The starting design was an antibody Fv directed at a bacterial universal stress protein. Every structure and binding outcome here was computed rather than measured.

Target sequence: MTVLLAYVPTPQGAAALETAIAEAKLRDERLVVLNGSRGDAYDDPRFAQPGQVTEVQGRLTDAGVSFDWRQEVGEDVVSAVLDAVDELTPSVLVIGLRKRSPTGKLFLGSRAQQLLLHAPCPVLAVKAS

Starting design: VH: QVQLQESGPGLVKPSETLSLTCTVSGGSMDIVRWSWVRQPPGKGLEWIGYIWTTGSTKYNPSLKSRLTISVDMSKSQFSLTLSSATAADTAVYYCARSEISIYKNSFHYWGQGTLVTVSS VL: DIVMTQSPLSLPVTPGEPASISCRSSQSDPNKQGNKKLAWYLQKPGQSPQLLIYLVSNRASGVPDRFSGSGSGTDFTLKISRVEAEDVGVYYCMQTIQLPRTFGQGTRLEIK

Numbering runs sequentially along each chain. The Fv sat across an acidic target helix. Heavy Trp52 lay against target Ser79, Leu82 and Asp83 and, like heavy Tyr50, hydrogen-bonded to Asp83. Heavy Arg33 formed salt bridges with target Asp83 and Asp86. On either side, heavy Thr54 and Ser56 engaged target Asp76 and Ser79, while light Asn31 and Lys37 held the backbone around target Glu87.

## Design 1

The predicted outcome of serine in place of light Lys32 and glycine in place of light Arg101 was a gain in binding. Lys32 had grazed target Thr89, and the serine only brushed target Met1. Glycine gave up Arg101's salt bridge to target Asp86. These contacts did not explain the gain. Both replacements were carried forward.

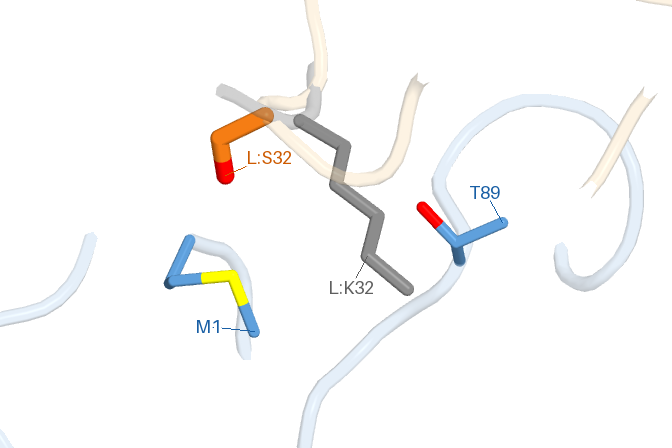
Serine (orange) in place of light Lys32 (gray), with target Met1 and Thr89 (blue). Each close-up shows one of several predicted models, with close polar atoms joined by dashes; the text counts only contacts that most of the models share.

## Design 2

With aspartate in place of heavy Tyr50 and asparagine in place of heavy Ser56, predicted binding was greatly reduced. Asparagine kept serine's hydrogen bonds and settled against target Glu75 and Asp76. Aspartate lost tyrosine's bond to target Asp83, although heavy Lys58 gained a salt bridge there. A negative charge facing an acidic helix was a plausible cause.

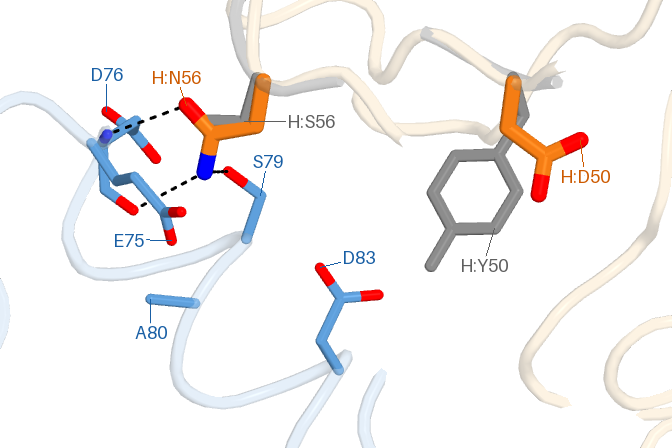
Aspartate and asparagine in place of heavy Tyr50 and Ser56, with target Glu75, Asp76, Ser79 and Asp83.

## Design 3

Serine in place of heavy Arg33 and arginine in place of heavy Ser101 sharply weakened modelled binding. Ser101 had only skimmed target His118 and Pro120, whereas Arg33 had paired with the target's aspartates. The variant could not be placed reliably, so blaming the lost charge pairing remained an inference.

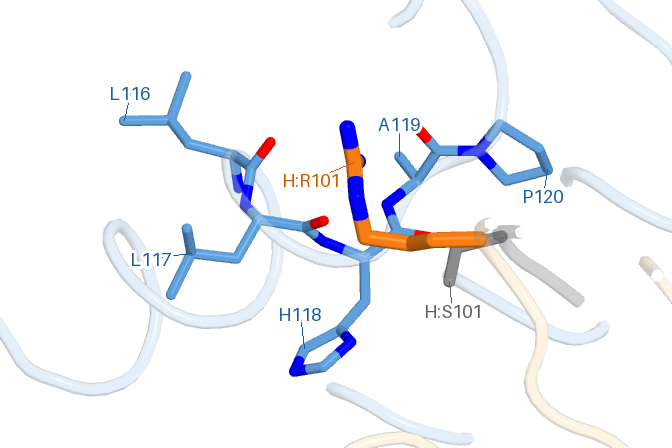
Arginine in place of heavy Ser101, laid onto the earlier pose, with target Leu117, His118 and Pro120.

## Design 4

Versus the best design so far, the variant with isoleucine in place of both heavy Tyr50 and heavy Lys104 was predicted to be much the weaker binder. Its position on the target was uncertain. Lys104 had hardly reached target Pro120, making the removal of Tyr50, a partner of target Asp83, the likelier problem.

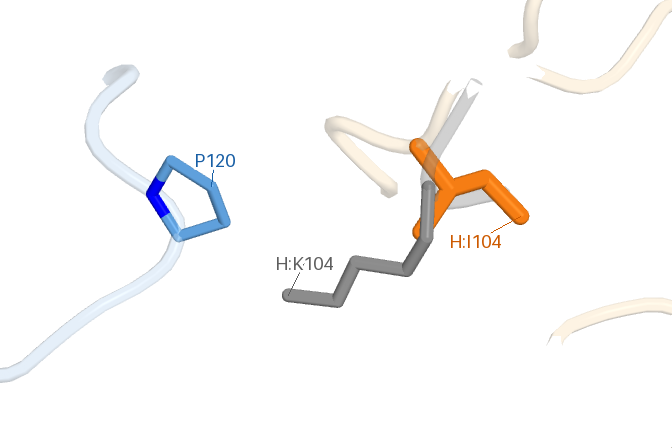
Isoleucine in place of heavy Lys104, laid onto the earlier pose, with target Pro120.

## Design 5

The computed outcome of methionine in place of heavy Ile100 and threonine in place of heavy Lys104 was no real change in binding. Ile100 had rested on target Leu82 and Pro120; methionine rested on target His118 instead. Threonine shifted a marginal contact from target Pro120 to Asp86, and heavy Asn105 lost its hydrogen bond to that aspartate. Gains and losses may have balanced. Neither replacement was kept.

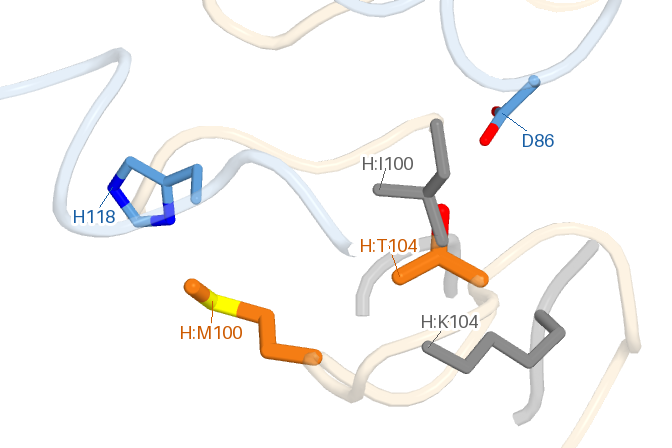
Methionine and threonine in place of heavy Ile100 and Lys104, with target Asp86 and His118 and the old binder laid onto the new pose.

## Design 6

With glycine in place of heavy Ser56 and arginine in place of heavy Ile100, expected binding was reduced. Glycine lost the hydrogen bonds to target Ser79 and the Asp76 backbone, and arginine found no lasting partner where isoleucine had covered target Leu82 and Pro120. New contacts from heavy Ile102 and Tyr103 to Pro120 apparently did not compensate.

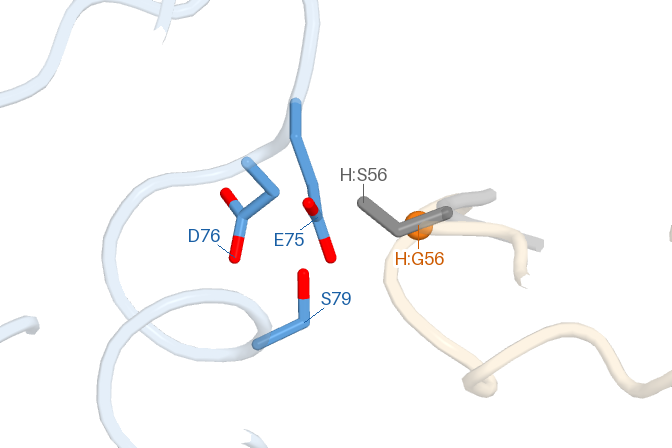
Glycine in place of heavy Ser56, with target Glu75, Asp76 and Ser79.

## Design 7

Arginine in place of both heavy Tyr50 and heavy Ser101 weakened predicted binding. Arg50 turned the hydrogen bond with target Asp83 into a salt bridge, while Arg101 leaned on target His118 and bonded to the Leu117 backbone. However, heavy Thr54 lost its backbone bond to target Arg38, and heavy Ile100 left target Leu82 and Pro120. The long side chains may have disturbed the surrounding fit.

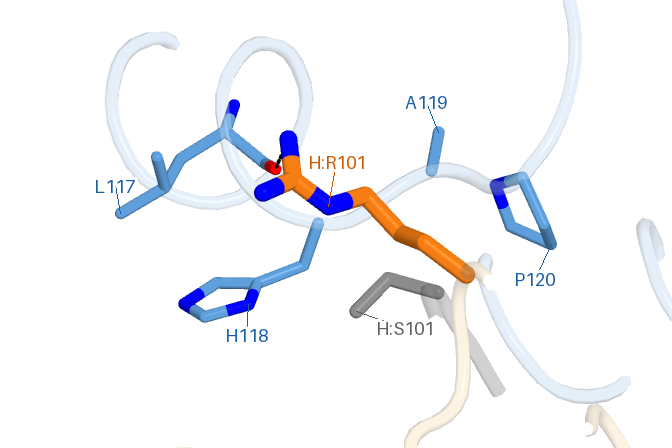
Arginine in place of heavy Ser101, with target Leu117, His118 and Pro120.

## Design 8

Versus the best design so far, the variant with leucine in place of heavy Ile31 and phenylalanine in place of heavy Lys104 was predicted to be the stronger binder. Leucine retained target Gln114 and His118 and also reached Leu82, which heavy Ile100 released. Where lysine had grazed target Pro120, Phe104 bonded through its backbone to target Asp86. Light Lys37 gained packing against target Glu87. Leucine's different branching or a better-seated CDR-H3 could have helped, but their effects were not separated. Both replacements were carried forward.

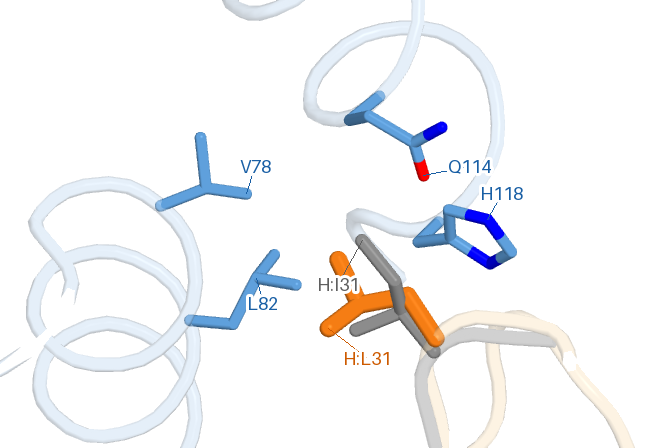
Leucine in place of heavy Ile31, with target Val78, Leu82, Gln114 and His118.

## Design 9

The predicted outcome of valine in place of heavy Asn105 and arginine in place of light Lys37 was a large loss of binding. Asn105 by then had no stable target contact, nor did valine. Lys37 had bonded to the backbone of target Asp86 and Glu87; arginine added a salt bridge to Asp86 but let go of Glu87. Light Asn31 also came off target Leu88, suggesting that this edge had loosened.

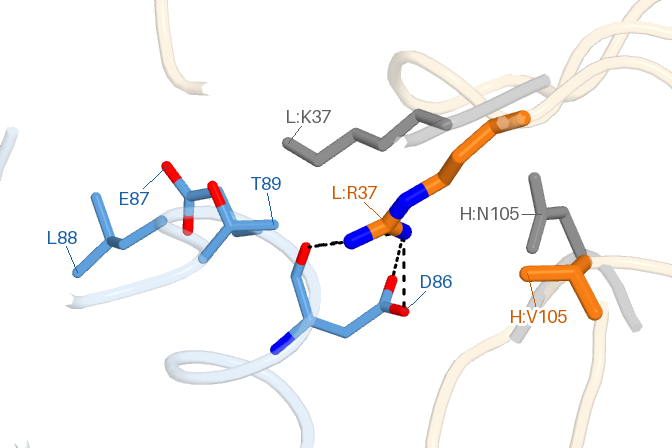
Arginine in place of light Lys37 and valine in place of heavy Asn105, with target Asp86 through Thr89.

## Design 10

With glutamine in place of heavy Thr54 and phenylalanine in place of heavy Tyr103, computed binding was greatly reduced. Thr54 had engaged target Arg38, Asp76 and Ser79, and Tyr103 had spanned target Val85, Asp86, Thr89 and Pro120. Both replacements removed a hydroxyl, but no dependable complex emerged to show what mattered.

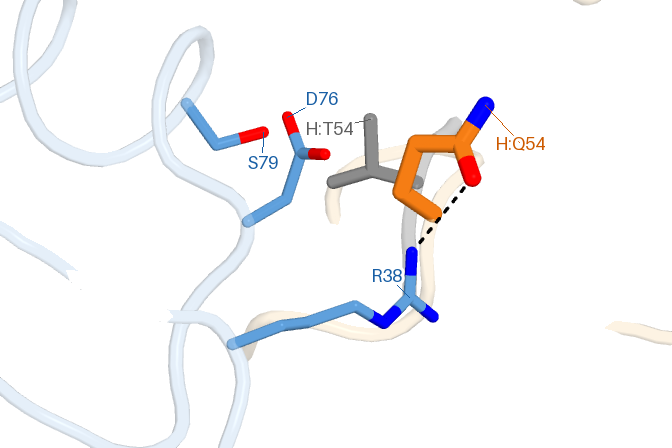
Glutamine in place of heavy Thr54, with target Arg38, Asp76 and Ser79.

## Design 11

Proline in place of heavy Ser101 and arginine in place of light Lys37 weakened modelled binding. Proline met target Pro120 where serine had met His118, and heavy Leu31 lost target Leu82. Arginine again gave up target Glu87, and light Asn31 again left target Leu88. The repetition suggested that lysine suited this backbone site better than arginine's broader tip, although that replacement was never tested alone.

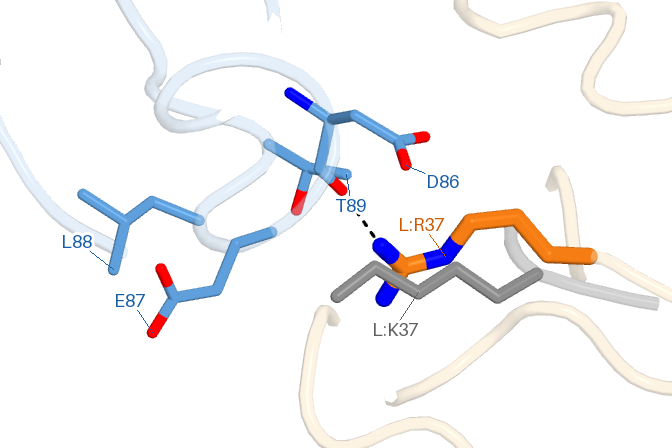
Arginine in place of light Lys37, with target Asp86 through Thr89.

## Design 12

Versus the best design so far, the variant with methionine in place of heavy Tyr103 and isoleucine in place of heavy Phe104 was expected to be the weaker binder. Methionine kept target Pro120 and reached His118 but abandoned Val85, Asp86 and Thr89. Isoleucine lost the backbone bond to target Asp86. The aromatic pair may have helped seat the loop.

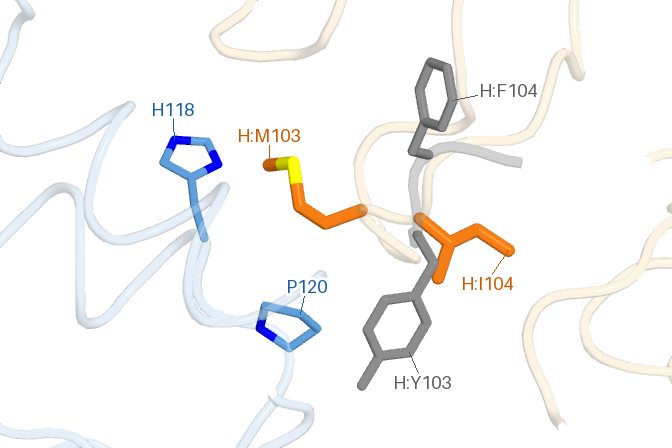
Methionine and isoleucine in place of heavy Tyr103 and Phe104, with target His118 and Pro120 and the old binder laid onto the new pose.

## Design 13

The modelled outcome of tyrosine in place of heavy Asp30 and arginine in place of heavy Lys58 was a large loss of binding. The old residues had made little or no contact. Tyrosine now lay against target Gln114, and arginine formed salt bridges with target Glu75 and Asp83. Heavy Ser56 lost its bond to the target Asp76 backbone, and light Lys37 its packing against target Glu87. These changes did not clearly explain so large a drop.

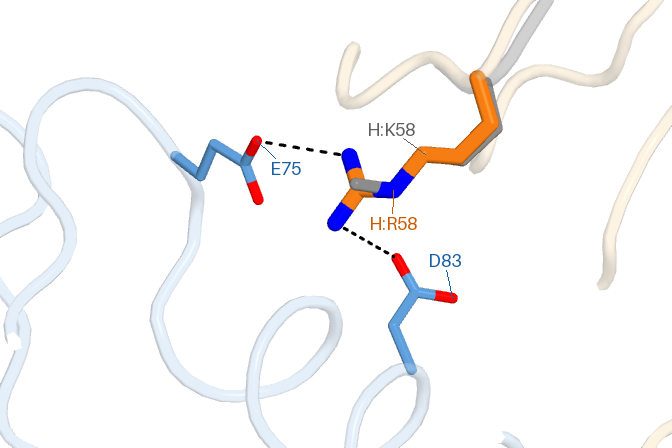
Arginine in place of heavy Lys58, with target Glu75 and Asp83.

## Design 14

With glutamate in place of heavy Asp30 and arginine in place of heavy Tyr103, predicted binding was reduced. Neither acid engaged the target consistently. Arginine lay against target Pro120 and bonded to its backbone, but lost tyrosine's coverage of Val85, Asp86 and Thr89. As with methionine, a flexible chain seemed a poor substitute for the ring.

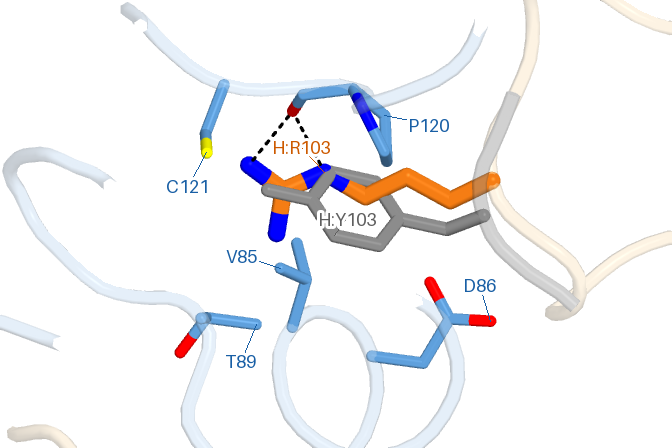
Arginine in place of heavy Tyr103, with target Val85, Asp86, Thr89 and Pro120.

## The final design

Design 8 was the best overall, carrying light Ser32 and Gly101 with heavy Leu31 and Phe104. It was predicted to bind far better than the start, with moderate confidence in the modelled interface.

Final sequence: VH: QVQLQESGPGLVKPSETLSLTCTVSGGSMDLVRWSWVRQPPGKGLEWIGYIWTTGSTKYNPSLKSRLTISVDMSKSQFSLTLSSATAADTAVYYCARSEISIYFNSFHYWGQGTLVTVSS VL: DIVMTQSPLSLPVTPGEPASISCRSSQSDPNSQGNKKLAWYLQKPGQSPQLLIYLVSNRASGVPDRFSGSGSGTDFTLKISRVEAEDVGVYYCMQTIQLPGTFGQGTRLEIK

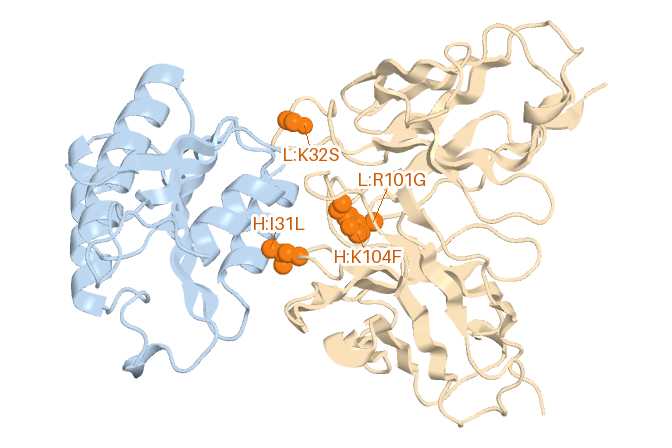
The whole final complex, with the target pale blue, the binder pale orange and the side chains that differ from the start as orange spheres.

The predictions favored meeting the target's Asp83 and Asp86 with a positive charge at heavy Arg33, supported at Asp83 by the aromatic hydrogen-bond donors heavy Tyr50 and Trp52. Small hydroxyl residues at heavy 54 and 56 suited target Asp76 and Ser79. Aliphatic heavy Leu31 covered target Leu82, Gln114 and His118, while aromatic heavy Tyr103 spanned target Val85 and Pro120, beside the backbone bond from heavy Phe104. Light Asn31 and Lys37 supplied donors to the target backbone around Glu87.

Because replacements came in pairs, each individual preference remained an inference. The predictions disfavored designs that replaced either of those tyrosines, removed heavy Arg33 or put arginine at light 37. Despite the site's acidity, they favored preserving existing packing and backbone hydrogen bonds over adding salt bridges.